Biochemist: The target is spermidine N(1)-acetyltransferase: MQKKLLENDHIRLRAVEPDDADIIYDWENNTDNWQVSNTLVPFSHHTIRKYAESASQDIFENRQLRLMILDKKQGKAVGAIDLFDYDPFHQRAGVGILINNQEDRGRGYATQAIELVKGYVFNYLHLKQLYCNIGSDNEKSLRLFKKLGFEVCGIKKDWLRTFTGWIDEYTLQCLNNEL

The starting minibinder is: MKNDGGRPPLSPEELERDLSLGKAFLKEQVENRGAPMTKRLERRLMALLLAFISLEKEARRAGNKDVEKQARELIEEFRRVFPKVYEKVMKQLQ

Predicted starting complex, target first:
């Protein structure tokens, strides 16, 4: 039915499964990612396993969904793309993405994953929009989302605490013109 | 990281807000049911039914039997008024 909806020639998106707990644990506790994720404390295996078990449920019950990004040629997970704060009555959701290894960044994984998720949410869930929140110091993500049809709609001043102070948070949205 | 597994159920206030929106949206669509069924209208109706299904599941997860029952009643009313759209959504969910 929709097995090609979350897949192209290069990547496949699949739901998180309980067996992903160890790799998710490694990704979420990689301190190189903490500035981007606003993580201030380590996650336990119990917390990550509970999340992975919950993520096997449908988005209508959890109002969230994590999808693993798989490189089809290498057969490996390179990151995850998340839908969060799904609000079916206002027909919106937030989107976030993590490509874990520096060597995998800049290779088109994020672009393709976001395009696949746009297709899923606009054509299957009938959302009016996706939005994202990006720290002002993350210029690459800002450029990436703008290229993918997201536009800045707001700036929250000094929204994110960092080790050295505070930075602004940009809110971007991508509207579904067929609604 | 706010969206990690184990997210708490919706609060009673959030459930009542969703229920109130659902009732208002369905009432409006029922009052306008004579309008031509465009693709845009069909998609909006499909999204509304998905919202009712999600509300029922969230209410059940929260243990809120009153909102769960009222969400089921909205789904049943939707089915009576828009049966073709209802069947299309349910087929996609199988």
């Amino acid at each position: 039915m929709q097995k090609k909806l979350l897949e192209n020639d290069h990547i496949r998106l699949r739901a998180v499964e309980p067996d992903d707990a160890d790799i998710i644990y490694d990704w979420e506790n990689n301190t190189d990612n903490w500035q981007v994720s606003n993580t201030l404390v380590p996650f336990s295996h119990h917390t990550i396993r509970k999340y992975a078990e919950s993520a096997s449920q449908d988005i209508f019950e959890n109002r969230q969904l994590r999808l693993m990004i798989l490189d089809k040629k290498q057969g490996k997970a390179v990151g995850a793309i998340d839908l969060f704060d799904y609000d079916p009555f206002h027909q919106r959701a937030g989107v976030g993405i993590l490509i874990n290894n520096q060597e995998d960044r800049g290779r088109g994984y994020a672009t393709q994953a976001i395009e696949l998720v746009k297709g899923y949410v606009f054509n299957y869930l009938h959302l009016k929009q996706l939005y994202c929140n990006i720290g002002s110091d993350n210029e690459k993500s800002l450029r990436l989302f703008k290229k993918l049809g997201f536009e800045v709609c707001g700036i929250k001043k000094d929204w994110l605490r960092t080790f050295t102070g505070w930075i602004d948070e940009y809110t971007l949205q991508c509207l579904n013109n067929e609604l | 990281m706010k969206n990690d597994g184990g997210r708490p159920p919706l609060s009673p206030e959030e459930l009542e807000r969703d229920l109130s929106l659902g009732k208002a949206f369905l009432k409006e669509q029922v009052e306008n049911r004579g309008a031509p069924m465009t693709k845009r209208l069909e998609r909006r109706l499909m999204a509304l039914l998905l919202a009712f299904i999600s509300l029922e599941k969230e209410a059940r997860r929260a243990g809120n039997k009153d909102v769960e029952k009222q969400a089921r009643e909205l789904i049943e009313e939707f089915r009576r008024v828009f049966p073709k759209v209802y069947e299309k959504v349910m087929k996609q969910l199988q």

Structural biologist: Every structure and change in binding here is a prediction, not a measurement.

Biochemist: Does replacing binder L10 with tyrosine, L10Y, improve affinity?

Structural biologist: No, predicted affinity is steady. This loop leucine only grazes target R63. Tyrosine lies against R63 and hydrogen-bonds to it, while binder R7 gains a hydrogen bond to the backbone of target E61. The extra contacts bring no clear benefit, so the starting design remains the baseline.

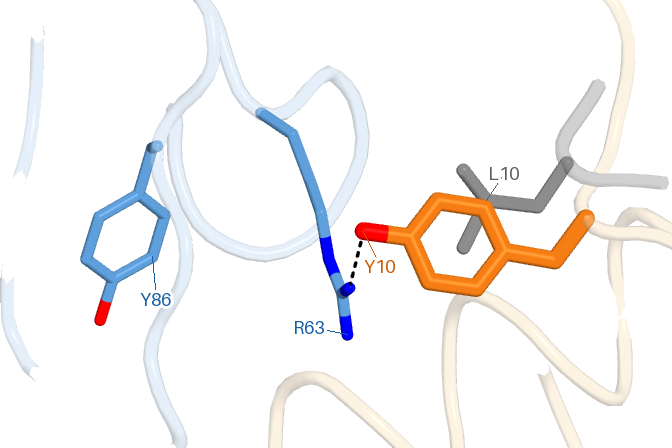
L10Y near target R63 and Y86, with the old side chain gray, the new one orange and target residues blue. In every panel, a dashed line is a polar contact in that particular model; the discussion ignores those that don't recur across predictions.

Biochemist: Does the D18P variant hold onto the target as well as before?

Structural biologist: No, it is predicted to hold far less well. In helix 1, D18 forms a salt bridge with target R63 and rests against target F89. The variant has no reliable placement on the target. Proline removes the charge and tends to break helices, and either could be responsible.

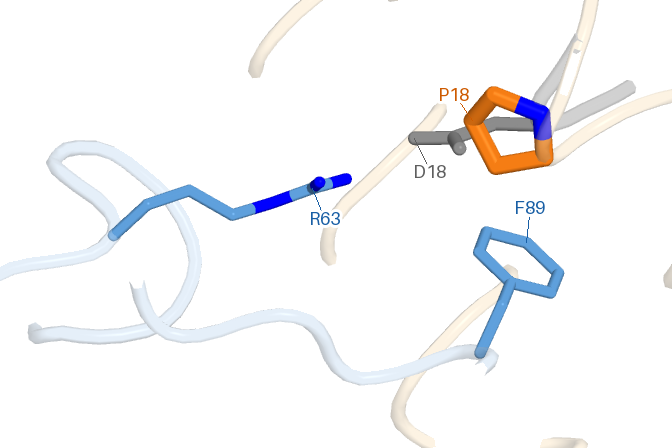
D18P laid onto the baseline's pose, with target R63 and F89.

Biochemist: What would you expect R43K to do to binding?

Structural biologist: Probably strengthen it, and R43K enters the baseline. Both arginine and lysine at this helix 2 position form a salt bridge with target E178 and touch target H126 and L179. A positive charge suits the glutamate, but the unchanged contacts don't explain the gain.

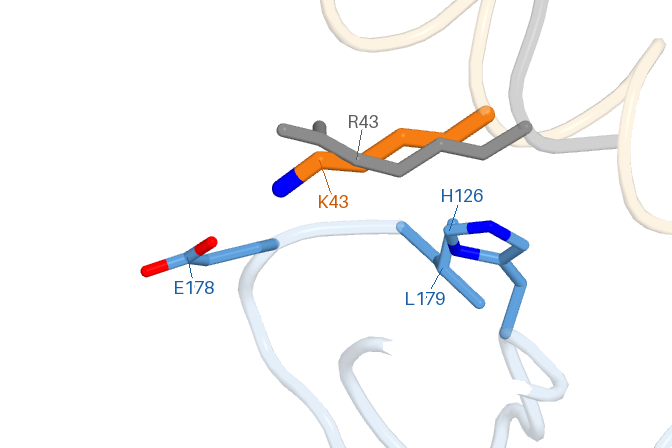
R43K beside target H126, E178 and L179.

Biochemist: Does L21S do anything to binding?

Structural biologist: Yes, it greatly weakens predicted binding. L21, in helix 1, sits against target F89, and with serine no dependable complex emerges. A small polar side chain probably cannot cover that aromatic ring as leucine does.

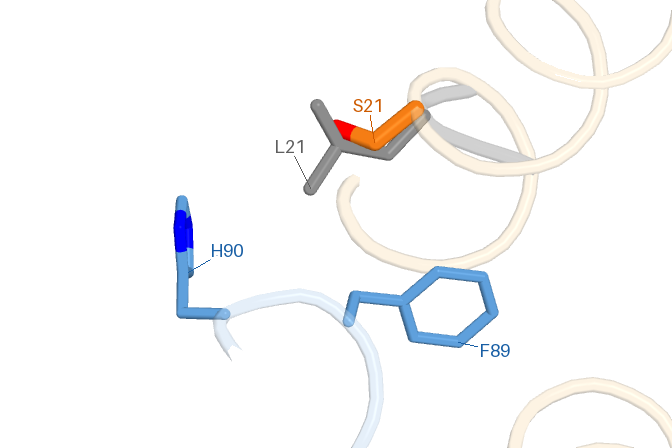
L21S laid onto the baseline's pose, with target F89 and H90.

Biochemist: Is D4A affinity-enhancing, affinity-reducing or neutral?

Structural biologist: Affinity-enhancing, by prediction, so it joins R43K in the baseline. D4, in the binder's opening loop, has no consistent partner, whereas alanine meets target F43. Binder M1 also gains contact with target R66, and binder K2 reaches target F84 and forms a salt bridge with target D85. Trading a charge for a methyl group may help the whole loop settle.

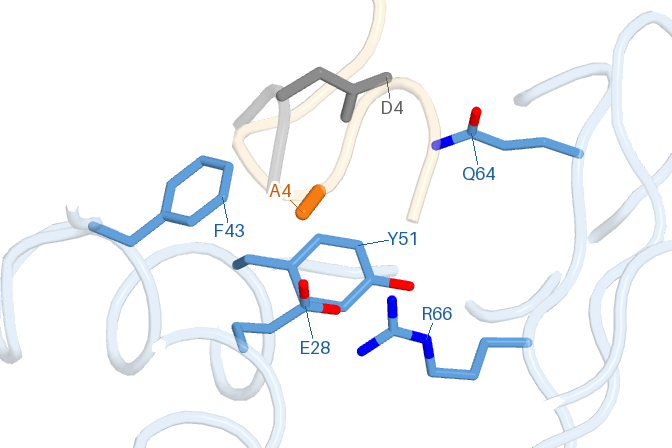
D4A among target E28, F43, Y51, Q64 and R66.

Biochemist: Which label fits L55P: beneficial, detrimental or neutral?

Structural biologist: Severely detrimental to predicted binding. L55 touches target F89 from helix 2, and the proline variant cannot be placed with confidence. Lacking a backbone amide hydrogen, proline probably disrupts the helix as well as removing a hydrophobic contact.

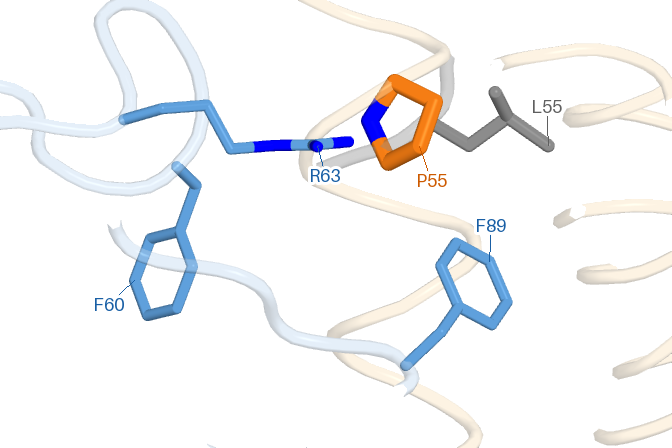
L55P laid onto the baseline's pose, with target F60, R63 and F89.

Biochemist: Can you tell me whether R61L improves affinity?

Structural biologist: No, computed affinity drops. Binder R61, in helix 2, leans on target E61. Leucine does too, and the backbone of binder M1 gains a hydrogen bond to target E28. Losing a positive charge near E61 may be the cost, although the arginine shows no salt bridge.

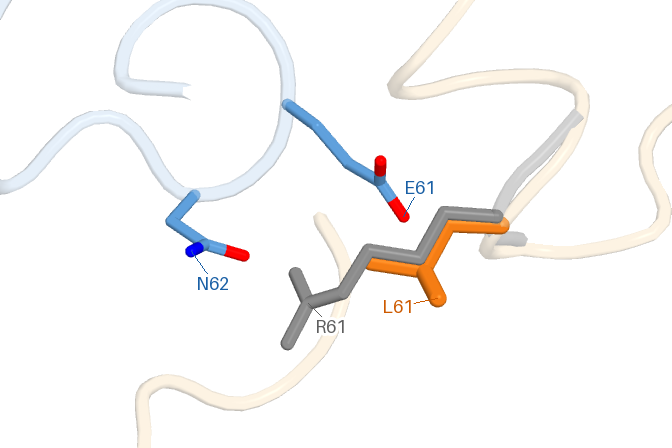
R61L beside target E61 and N62.

Biochemist: With M1R, does the binder still hold on as well?

Structural biologist: Yes, about as well in the prediction, so the baseline stays. At the loop's tip, methionine touches target E28, R66 and D82. Arginine lies against target F84 instead, and binder K2 loses its contacts with target F84 and D85. This end seems able to rearrange at little cost.

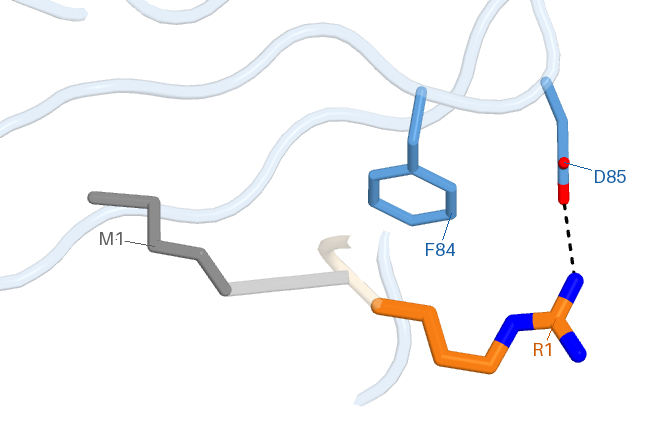
M1R near target F84 and D85, with the old binder laid onto the new pose.

Biochemist: What effect on binding would you expect from R61H?

Structural biologist: It probably weakens it. Histidine hardly reaches target E61, where arginine rests, and its shorter, mostly uncharged side chain may suit the glutamate poorly. Binder N3 gains contact with target Q64, and binder R44 hydrogen-bonds to the backbone of target L179, without making up the loss.

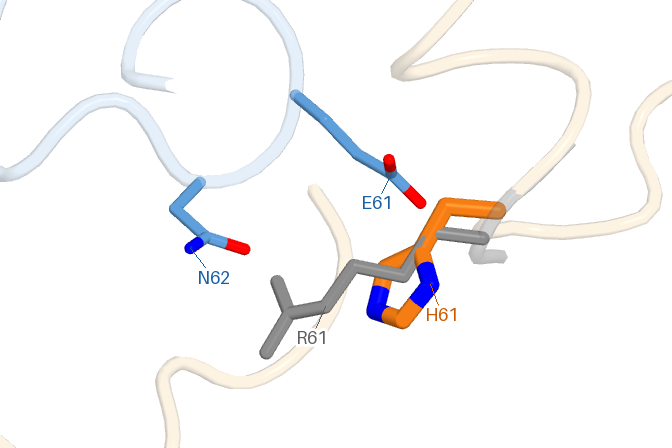
R61H beside target E61 and N62.

Biochemist: Does F52P affect binding at all?

Structural biologist: Yes, modelled binding is much weaker. F52, in helix 2, presses on target F89. Proline only brushes that ring, and binder F25 loses it too. The replacement probably distorts the helix and loosens the hydrophobic cluster around F89.

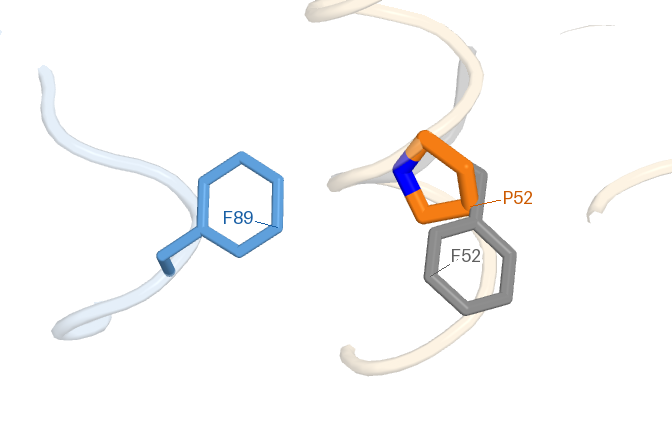
F52P beside target F89.

Biochemist: How would you categorise the effect of A51I on affinity?

Structural biologist: Strongly affinity-reducing, as computed. A51, in helix 2, fits against target P88 and F89, and isoleucine yields no trustworthy bound arrangement. There is probably room for a methyl group but not for a larger, branched side chain.

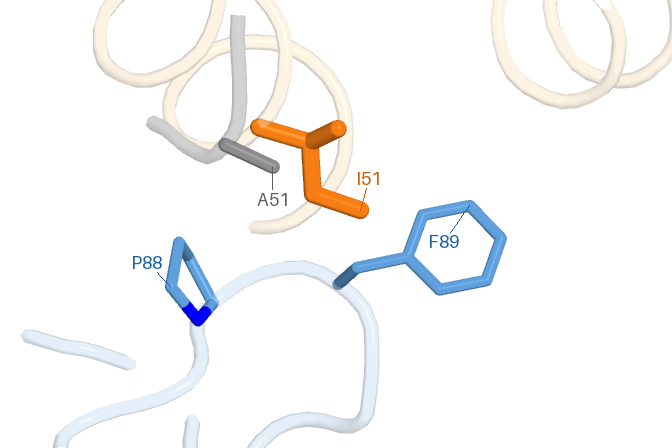
A51I beside target P88 and F89.

Biochemist: Would you call R61V beneficial, detrimental or neutral?

Structural biologist: Detrimental to predicted binding. Valine keeps the contact with target E61, but binder K2 loses its salt bridge to target D85, and binder N3 its hydrogen bond to target Q64. Leucine, histidine and valine all fall short, suggesting that arginine's length or charge matters here.

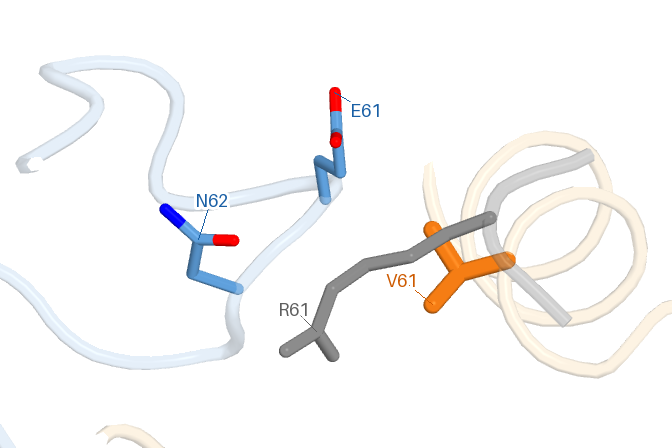
R61V beside target E61 and N62.

Biochemist: Does L21F improve affinity?

Structural biologist: No, predicted affinity falls sharply. Phenylalanine still touches target F89, but binder F25 no longer does. New contacts from binder N3 to target Q64 and binder R44 to target L179 don't compensate. The larger ring may crowd the cluster, so together with the serine trial, this points to a need for leucine's size and shape.

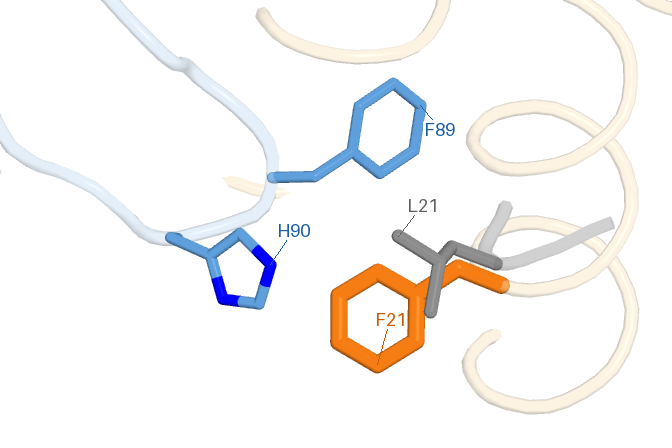
L21F beside target F89 and H90.

Biochemist: Does the M1F variant keep its hold on the target?

Structural biologist: Yes, its predicted hold is about the same, and methionine stays. Phenylalanine retains target E28 and R66, gives up target D82, and adds target I24, F43, I48 and Y51. Those hydrophobic neighbours suit a ring, yet the wider contact brings no clear advantage.

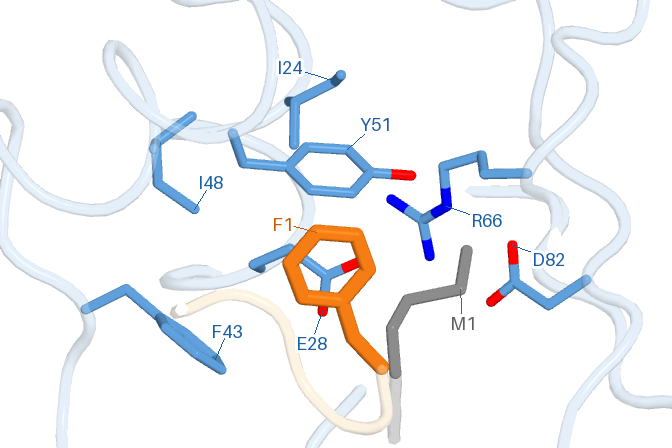
M1F among target I24, E28, F43, I48, Y51, R66 and D82.

Biochemist: What should E58S do to binding, if anything?

Structural biologist: Probably strengthen it, and the baseline takes it on. Binder E58, in helix 2, simply lies against target R63. Serine hydrogen-bonds to R63 and to the backbone of target F60 and E61. Its small hydroxyl side chain plausibly fits where glutamate cannot. The binder's loop also gains contacts: A4 with target E28, R7 with target Q64, and L10 with target R63.

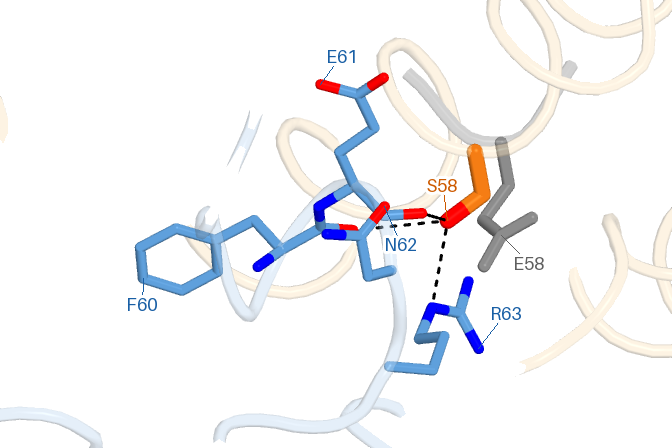
E58S beside target F60, E61, N62 and R63.

Biochemist: Does L55Y make any difference to binding?

Structural biologist: Yes, it is predicted to weaken it. Leucine sits against target F89, whereas tyrosine only skims target R63, P88 and F89. Binder D18 loses contact with target F89, and binder L21 with target H90. D18 also escapes the nearby like charge of target D87, but the bulky ring's poorer fit seems to matter more.

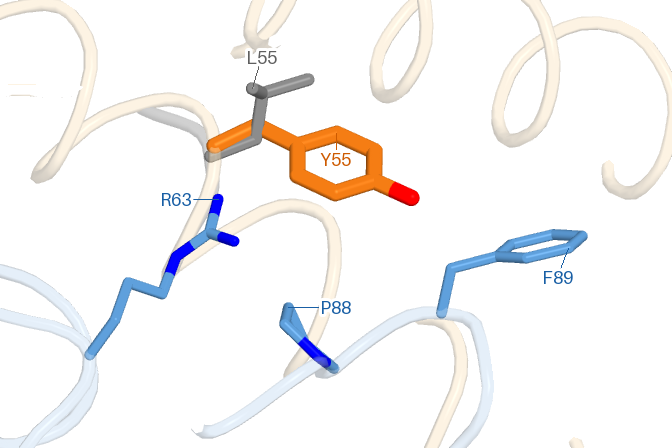
L55Y beside target R63, P88 and F89.

Biochemist: Would you class S54F as enhancing affinity, reducing it or neutral?

Structural biologist: Reducing it, by prediction. S54, in helix 2, touches target F60 and P88 and hydrogen-bonds to target R63 and the F60 backbone. Phenylalanine touches all three, plus target I59 and Y86, but forms neither bond. Binder S58 also loses its bond to the backbone of target E61. Those losses probably outweigh the gains, which include a salt bridge from binder R17 to target D87 and contacts from binder N3 and R44.

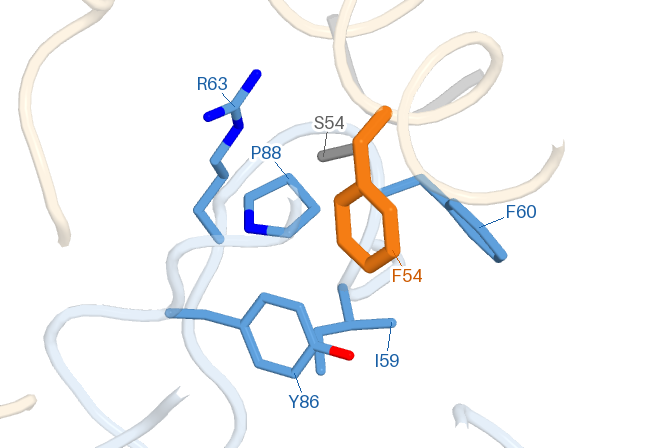
S54F among target I59, F60, R63, Y86 and P88.

Biochemist: Which design is best overall?

Structural biologist: The one carrying D4A, R43K and E58S, with a confidently modelled interface and far better predicted binding than the start: MKNAGGRPPLSPEELERDLSLGKAFLKEQVENRGAPMTKRLEKRLMALLLAFISLEKSARRAGNKDVEKQARELIEEFRRVFPKVYEKVMKQLQ

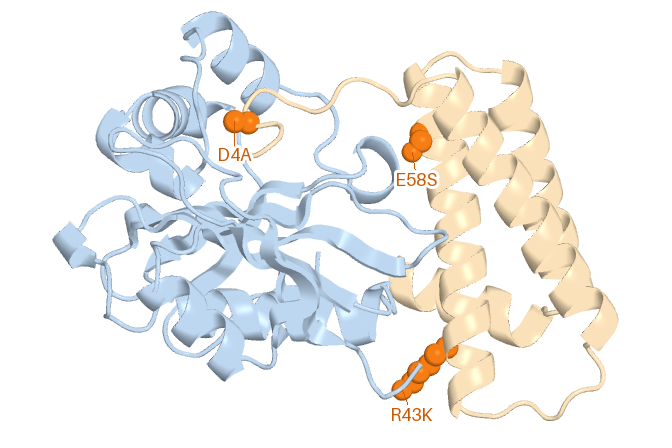
The final complex, with the target pale blue, the binder pale orange and side chains that differ from the start as orange spheres.

Biochemist: What does this target want from a binder?

Structural biologist: The predictions favor a closely fitted hydrophobic cluster around target F89, made of binder L21, F25, F52, L55 and a small A51. Beside it, they favor serines at binder positions 54 and 58, bonding to target R63 and the backbone around target F60. Binder D18 pairs with R63, and arginine at binder position 61 suits target E61.

Elsewhere, they prefer lysine at binder position 43, facing target E178, and alanine at position 4, against target F43. Binder L50 and L93 on target F60, and binder K57 paired with target D58, persist but are untested. Binder positions 1 and 10 tolerate the replacements tried.

The predictions argue against prolines in the contacting helices, extra bulk at binder positions 21, 51, 54 and 55, and a small polar residue at 21. They reward a good fit more consistently than added contacts.